# Side-chain substitutions in a minibinder against a nuclear transport factor 2 family protein

The target was a nuclear transport factor 2 family protein from a Dehalococcoidia bacterium.

Target sequence: MSKDLGQELDRLAIMDLLIRYARSVDSHDFAAMRSCFADDLVFLNIGSPDAQHGGDTYTDVIRRLLVPFGATQHLLGNQVVEFDGDVAHVETDLQATHFLAGDPDTITTLWASYVDEMARVGNGHEWIITHRDLRTRGSQRTTNAA

Starting binder sequence: SRLDYVFDEIEKTKNQFDDAQRKAQEAKDKGPGEAGIQKFYEDKAAALKKKLLKLEEQAEGLD

Backbone model:
């Protein structure tokens, strides 16, 4: 068991944060997406190999990456959480499926991991992402035949 | 920046693709007398789709 009940509440809150992120992407809820990230977020390998800064910047980059697509599904799993006081190091696997807008038989699938650092907000069990590195394992584009 | 340029081209190409798809559907809804117009816009949409997919590949960090 990972320590105590307080830490288990933290783990559940971190899972809820990751779910909020994934669903925000797939629903184009950019306010919910923004709420997952610190103002001073640093992120890597999402739309650029260069380090980028800010939750507002992150949200805009994702919005623009989504422009070609209609439906998407960001499926997250295999979370590993390591706590260091008010900081958490969280690795999450993802499979992100993107259906081309207006031609959903054209599908782009990404296999990757989020390597996140998160910080506790206040004195409770609320957490926020402060650093994100997208570690791509592969991608594939297919056109489905009936 | 180069990424901003690719994103701008994506948005432009997506708008052109949506427009071509709409015009193809409008011609289809009008019936066989507009089959040539329907084919023209379907072909235009197919070309724009190829361009859009190439641009998307560029945006996913290939540079």
């Amino acid at each position: 068991m990972s320590k105590d009940l307080g830490q288990e509440l933290d783990r559940l809150a971190i899972m809820d944060l990751l779910i909020r992120y994934a669903r925000s992407v797939d629903s184009h809820d950019f306010a919910a997406m923004r709420s997952c990230f610190a103002d001073d977020l640093v992120f890597l390998n999402i739309g650029s190999p260069d380090a980028q800064h800010g939750g507002d910047t992150y949200t805009d980059v994702i919005r623009r990456l989504l422009v070609p697509f209609g439906a998407t599904q960001h499926l997250l799993g295999n979370q590993v959480v390591e706590f260091d006081g008010d900081v958490a190091h969280v690795e999450t696997d993802l499979q992100a499926t993107h259906f081309l807008a207006g031609d959903p038989d054209t599908i782009t699938t990404l296999w990757a991991s989020y390597v996140d650092e998160m910080a506790r907000v206040g004195n409770g069990h609320e957490w926020i992402i402060t650093h994100r590195d997208l570690r791509t394992r592969g991608s594939q584009r297919t056109t489905n035949a009936a | 920046s180069r990424l901003d340029y690719v994103f701008d081209e994506i948005e432009k190409t997506k708008n052109q693709f949506d427009d071509a798809q709409r015009k193809a559907q409008e011609a289809k809804d009008k019936g066989p007398g507009e089959a040539g117009i329907q084919k023209f816009y379907e072909d235009k949409a197919a070309a724009l789709k190829k361009k859009l997919l190439k641009l998307e590949e560029q945006a996913e960090g290939l540079d």

All structures and binding effects described here were predicted by computation rather than measured in a laboratory.

## L53V

Leu53, on the binder's second helix, rested against target residues Leu100, Thr106 and Arg141. With valine in its place, the variant was predicted to bind more weakly than the starting design, which remained the incumbent. No reliable binding arrangement emerged, but valine's shorter reach and lower helix propensity may both have contributed.

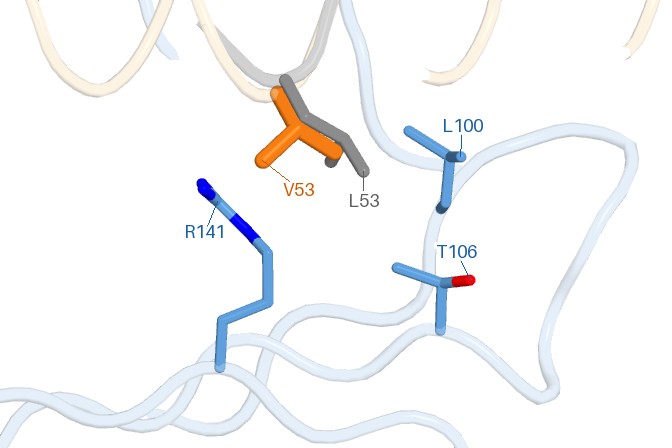
L53V overlaid on the earlier design's pose, with the old side chain in gray, the new one in orange, and target residues Leu100, Thr106 and Arg141 in blue. Throughout, dashed lines are the polar contacts of just the one model drawn; some don't hold up in repeat predictions, and the text doesn't count them.

## F7L

On the binder's first helix, Phe7 lay against the target's Val61, Arg64 and Leu65. Substituting leucine was expected to reduce affinity. The variant's placement was uncertain, though a smaller side chain would plausibly cover less of this helical patch.

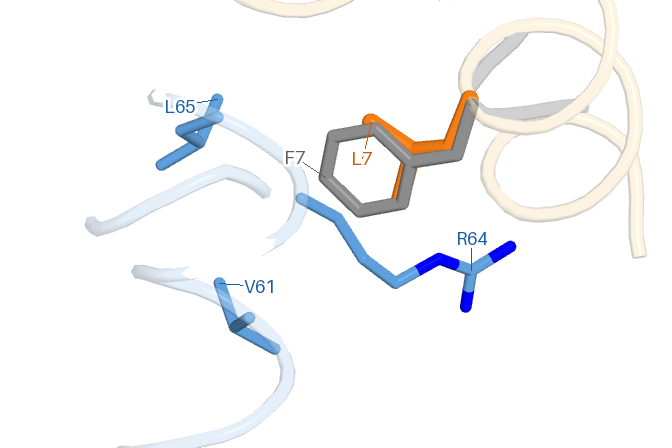
F7L superimposed on the earlier design's pose, beside target residues Val61, Arg64 and Leu65.

## E11K

Binder Glu11 formed a salt bridge with target Arg63 and touched Val67. Reversing its charge with lysine weakened predicted binding. The complex could not be modelled with confidence, so repulsion from the target's arginines was only a possible explanation.

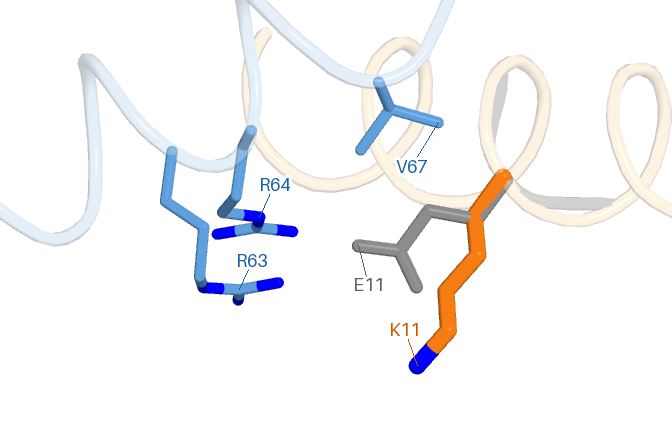
E11K overlaid on the earlier design's pose, near target residues Arg63, Arg64 and Val67.

## E11Q

Glutamine preserved the approximate shape of binder Glu11 but removed the charge that paired with target Arg63. This variant was also predicted to bind more weakly. Its contacts were unresolved, but the two substitutions together suggested that the starting design benefited from a negative charge here.

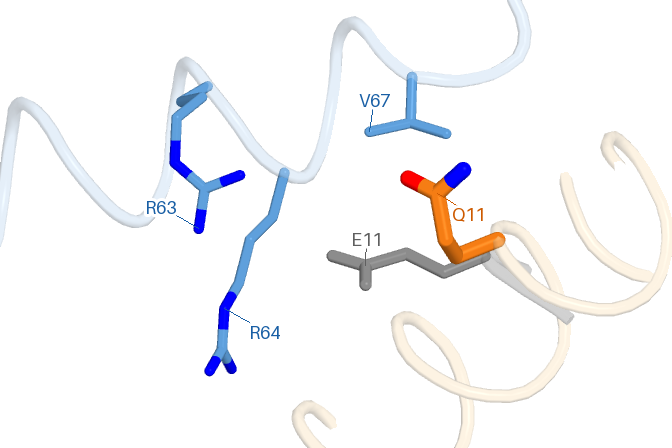
E11Q with target residues Arg63, Arg64 and Val67.

## E60F

Glu60, near the end of the binder's second helix, only grazed target Thr108. Replacing it with phenylalanine was expected to enhance affinity greatly, and the variant became the incumbent.

The ring settled against the target's Leu65, Phe69 and His98, probably burying a largely nonpolar surface that a carboxylate suited poorly. Elsewhere, binder Leu62 gained contact with target Ser139, while binder Glu11 lost its salt bridge to Arg63. That bridge was apparently dispensable once the ring was present.

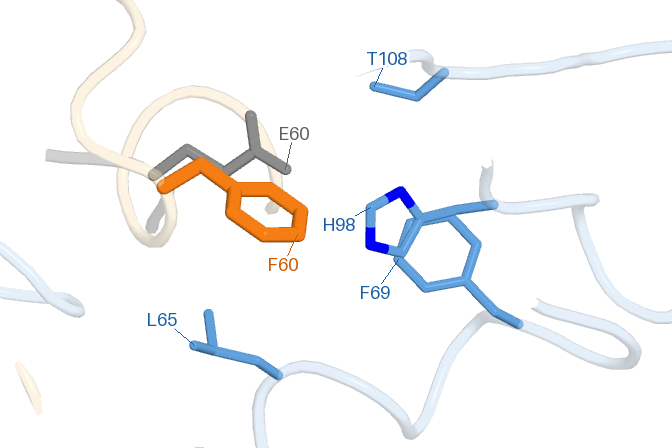
E60F with target residues Leu65, Phe69, His98 and Thr108.

## K49R

In the new incumbent, binder Lys49 lay along target Leu100 and Thr106, hydrogen-bonded to Thr106 and formed a salt bridge with Asp103. The arginine variant was predicted to bind far more weakly. It yielded no dependable model of the complex. Positive charge alone seemed insufficient, perhaps because the broad guanidinium group could not fit where lysine's compact amine did.

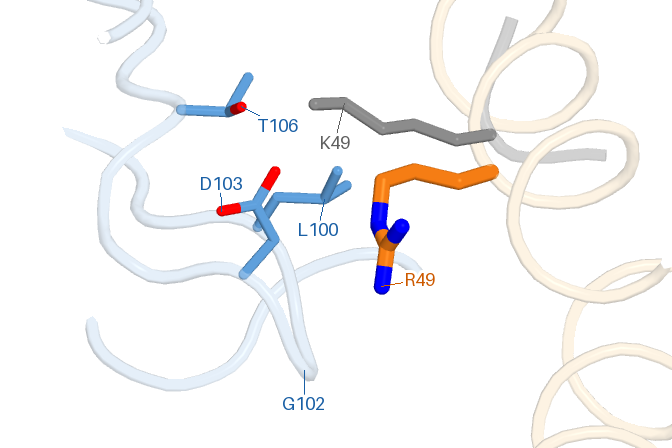
K49R with target residues Leu100, Gly102, Asp103 and Thr106.

## F7D

Aspartate replaced the binder's Phe7 ring, which had covered target Val61, Arg64 and Leu65. Predicted affinity fell sharply. Although the bound geometry remained uncertain, a short, charged side chain was probably a poor partner for the valine and leucine, even with an arginine nearby.

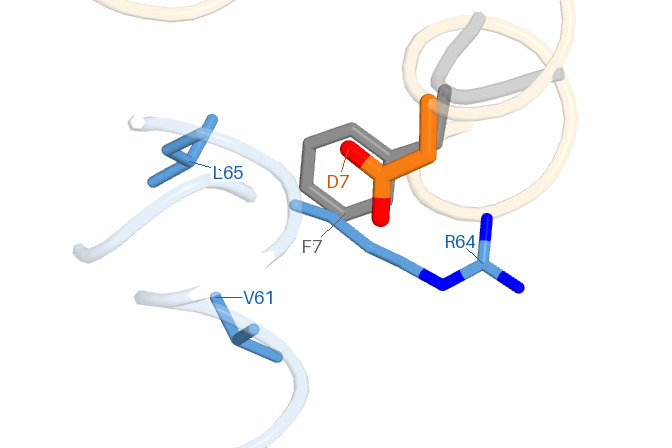
F7D with target residues Val61, Arg64 and Leu65.

## K49L

Leucine offered a hydrocarbon side chain in place of binder Lys49, without the amine that engaged target Asp103 and Thr106. The substitution was expected to reduce affinity greatly. No contacts could be assigned reliably. Taken with the arginine result, this suggested that the site needed both lysine's slender shape and its charged tip.

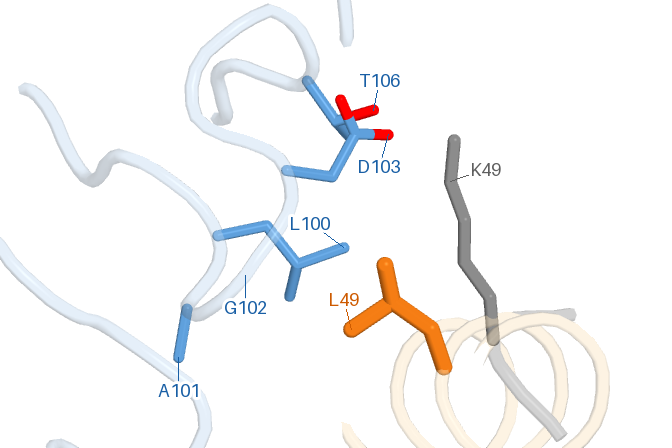
K49L with target residues Leu100, Ala101, Gly102, Asp103 and Thr106.

## K14H

Binder Lys14 leaned on the target's Val67 and Pro68. With histidine there, the design was predicted to bind more weakly than the incumbent. The imidazole kept both partners, but binder Ile10 lost contact with Val67. The shorter, stiffer side chain may have disturbed the neighboring packing.

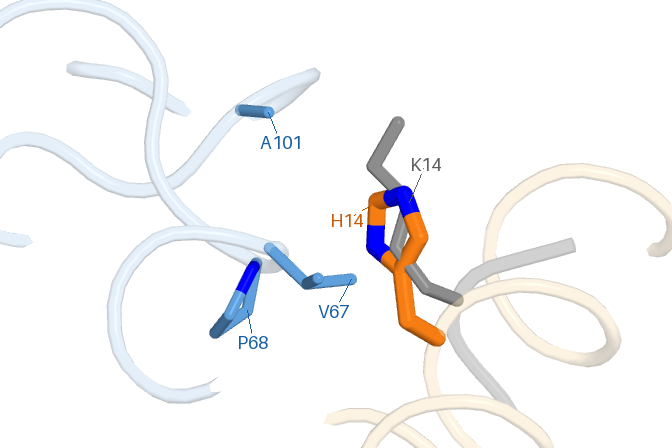
K14H with target residues Val67, Pro68 and Ala101.

## D8T

Binder Asp8 formed a salt bridge with target Arg64. Changing it to threonine left predicted affinity essentially unchanged, and the incumbent was retained. Threonine only brushed the arginine. The bridge probably contributed little, perhaps because binder Asp4 also paired with Arg64.

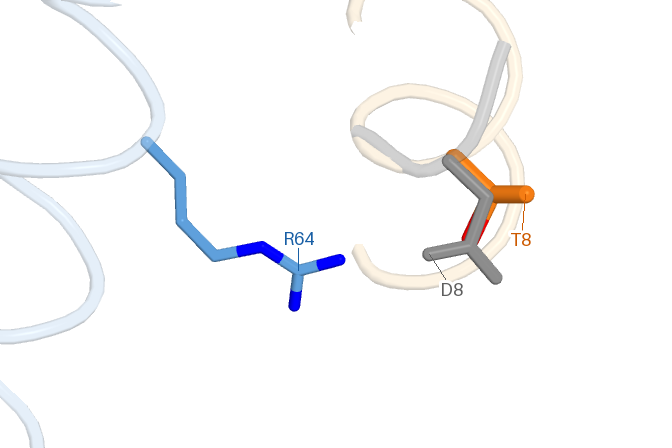
D8T beside target residue Arg64.

## E56I

Glu56, a helical turn from the binder's Phe60, touched target Phe69. The isoleucine variant was predicted to bind more tightly and became the incumbent, now carrying E56I+E60F.

Isoleucine contacted both Pro68 and Phe69 of the target, whose nonpolar rings probably suited a hydrocarbon better than a carboxylate. Binder Phe60 also reached target Thr108. The gain came despite binder Ile10 and Lys14 losing contact with target Val67, and binder Leu53 with target Leu100.

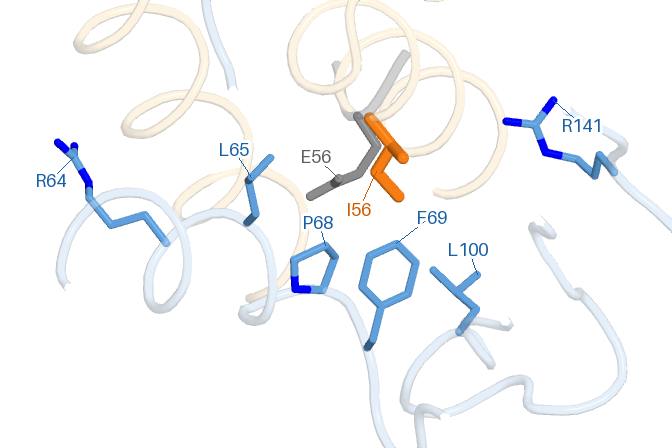
E56I with target residues Arg64, Leu65, Pro68, Phe69, Leu100 and Arg141.

## F7L in the E56I+E60F background

Binder Phe7 still lay against target Val61, Arg64 and Leu65 when leucine was substituted again. This time predicted binding was about the same, and the incumbent kept its phenylalanine.

Leucine retained Arg64 and Leu65, while binder Leu3 took up contact with Val61 and binder Lys49 packed against target Asp103. Help from Leu3, or firmer anchoring by the second helix, may explain why this background tolerated a substitution that the starting design had not.

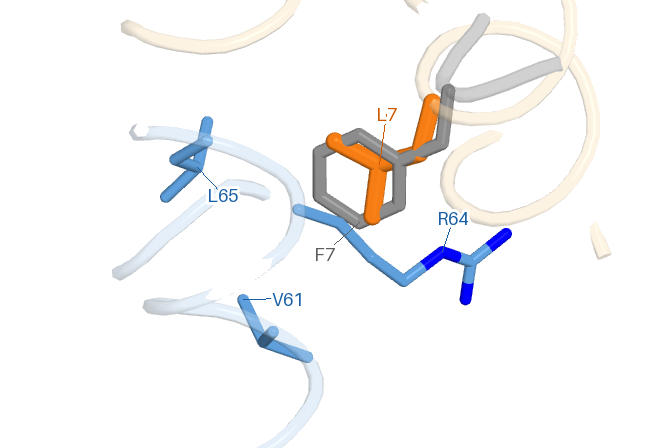
F7L with target residues Val61, Arg64 and Leu65.

## L62Y

Leu62, in the binder's terminal loop, touched Ser139 on a target strand. Tyrosine at this position was expected to reduce affinity. It touched the same serine, so the contacts did not explain the decline.

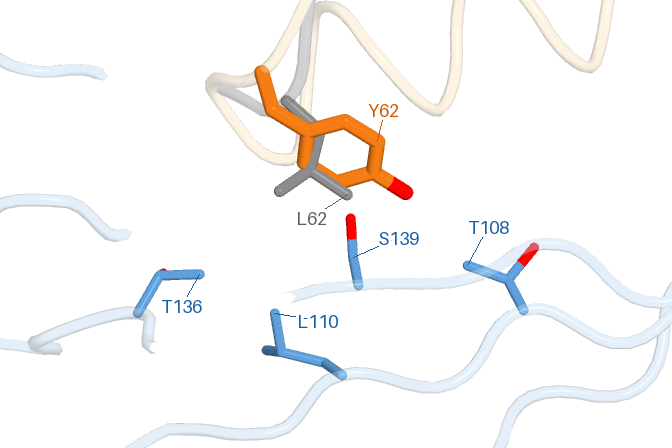
L62Y with target residues Thr108, Leu110, Thr136 and Ser139.

## L53F

Binder Leu53, now contacting target Thr106 and Arg141, was enlarged to phenylalanine. Weaker binding was predicted.

The ring kept both partners and added target Leu100, while binder Lys14 gained contact with Leu100 and a hydrogen bond to the target's Ala101 backbone. However, binder Glu57 lost its salt bridge to Arg141. Since valine had also fared poorly, the position seemed to prefer leucine's intermediate size and shape.

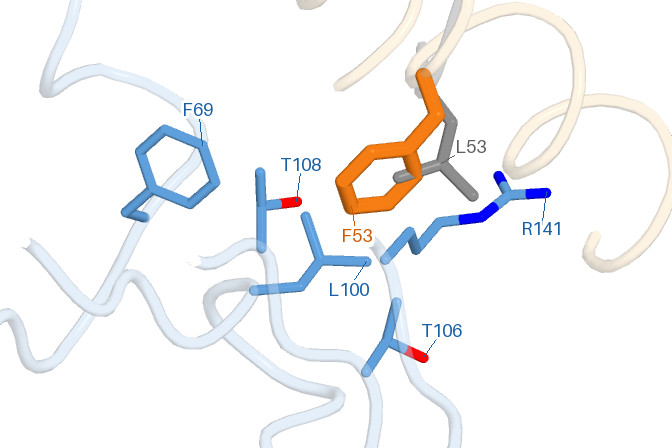
L53F with target residues Phe69, Leu100, Thr106, Thr108 and Arg141.

## D18L

Asp18, on the binder's first helix, had no persistent contact with the target. Its replacement by leucine was expected to enhance affinity, making D18L+E56I+E60F the incumbent.

Leucine itself only skimmed target Ala101 and Gly102. Nearby, binder Lys14 regained contact with target Val67 and hydrogen-bonded to its backbone, and binder Phe17 settled against Gly102. The benefit may therefore have been indirect: leucine favors a helix more than aspartate does, and could have helped position its neighbors.

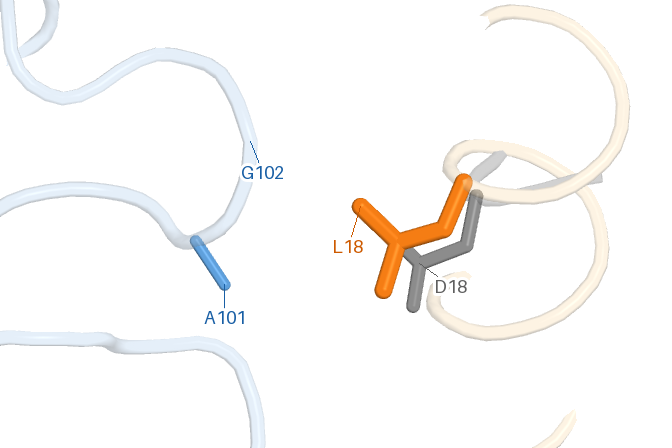
D18L with target residues Ala101 and Gly102.

## F7E

Glutamate replaced binder Phe7 over target Val61, Arg64 and Leu65. The variant was predicted to bind more weakly than the incumbent.

Glu7 lay against Arg64 and formed a salt bridge with it, but gave up both nonpolar partners. Binder Asp8 lost its own bridge to Arg64, and binder Glu11 its contact with target Val67. Binder Leu3 gained contacts with Val61 and Arg64 and a backbone-to-backbone hydrogen bond with target Gly47. These additions apparently could not replace hydrophobic coverage from position 7, consistent with the aspartate result.

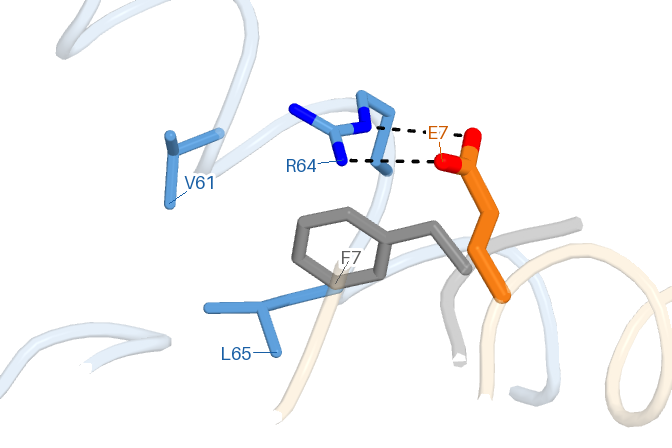
F7E with target residues Val61, Arg64 and Leu65.

## F17I

Binder Phe17 rested on Gly102 in a target loop. An isoleucine here was expected to reduce affinity severely.

The new side chain made no lasting target contact. Binder Gln21 lost both its packing and its hydrogen bond to the Gly102 backbone, and binder Glu11 parted from target Val67. Glycine leaves the backbone accessible to a flat ring, and the shorter, branched isoleucine probably could not reproduce that fit.

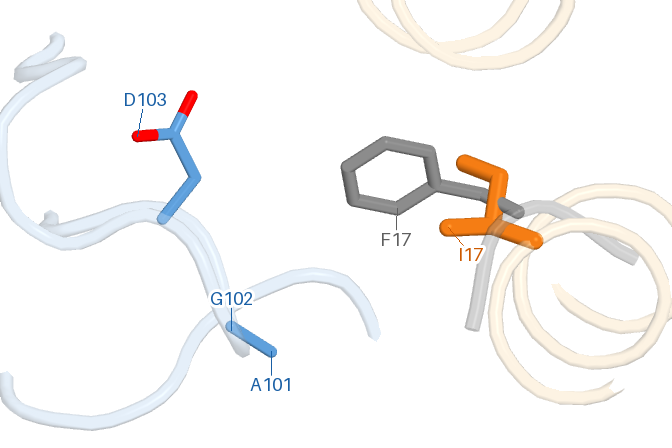
F17I with target residues Ala101, Gly102 and Asp103.

## D8S

Serine replaced binder Asp8, a salt-bridge partner of target Arg64. The variant was predicted to bind about as tightly as the incumbent and was not carried forward. Serine had no consistent target contact, which supported the inference from threonine that this bridge mattered little.

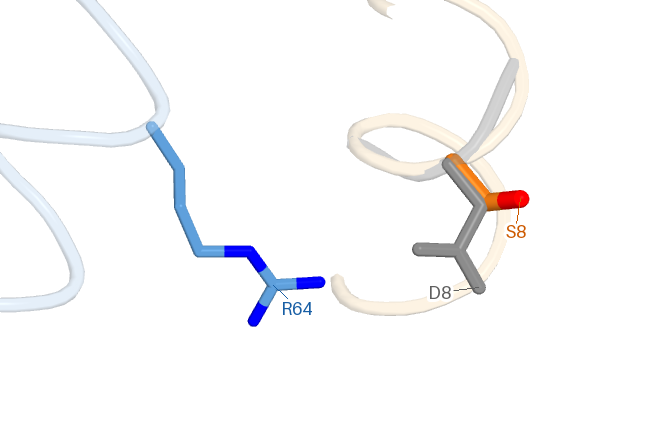
D8S beside target residue Arg64.

## L52Y

Binder Leu52 touched Pro68 and Leu100 of the target. With tyrosine in its place, the design was predicted to bind much more weakly.

Tyrosine kept both partners and added a hydrogen bond to the Pro68 backbone, while binder Glu11 lost contact with target Val67. The larger ring may have strained the fit, but the contacts alone did not account for so large a loss.

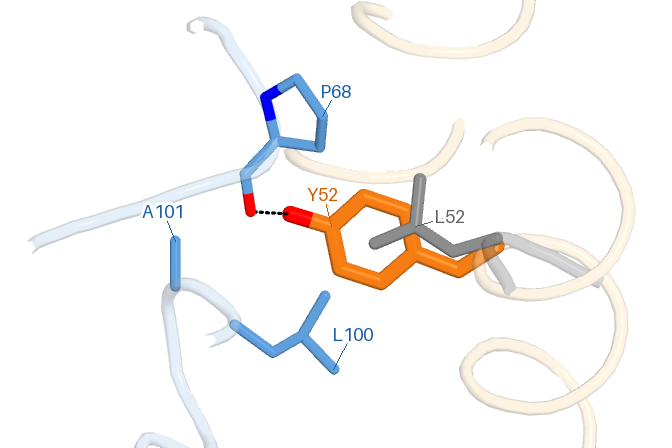
L52Y with target residues Pro68, Leu100 and Ala101.

## The final design: D18L+E56I+E60F

The best design of the series carried D18L+E56I+E60F. It was predicted to bind far more tightly than the starting design, and its interface was modelled with confidence.

Final binder sequence: SRLDYVFDEIEKTKNQFLDAQRKAQEAKDKGPGEAGIQKFYEDKAAALKKKLLKLIEQAFGLD

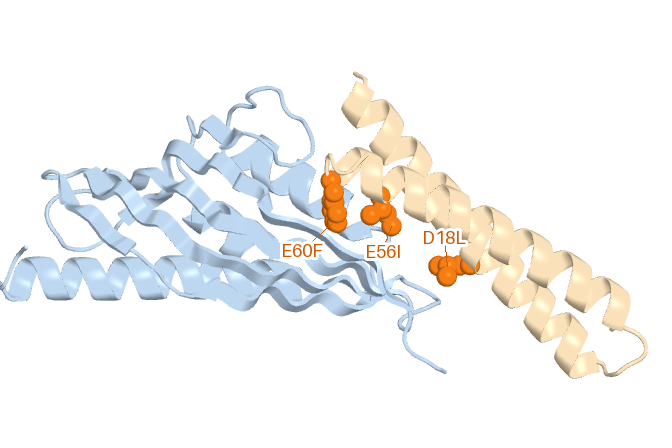
The whole final complex, with the target in pale blue, the binder in pale orange and the side chains of D18L+E56I+E60F as orange spheres.

## What the target wanted from a binder

The predictions favored a nonpolar face on the binder's second helix. Phenylalanine at position 60, against target Leu65, Phe69, His98 and Thr108, gave the largest gain, and isoleucine at 56 extended that surface over target Pro68 and Phe69. Both were preferred to glutamate. Extra bulk was not generally useful: leucine outperformed the aromatic replacements at binder positions 52, 53 and 62, as well as valine at 53. Position 49 called for lysine, which engaged target Asp103 and Thr106 and could be replaced by neither arginine nor leucine.

On the binder's first helix, the predictions favored phenylalanine at 17 against target Gly102, where binder Gln21 also hydrogen-bonded, along with leucine over aspartate at 18 and lysine over histidine at 14. Glutamate was preferred at 11, although it was tested only in the starting design, whereas position 8 tolerated small, neutral polar residues. Position 7 needed a hydrophobic side chain over the target's helical patch, with phenylalanine more dependable than leucine. The changes to avoid most were an acid at 7, loss of the ring at 17, replacement of the lysine at 49 and tyrosine at 52.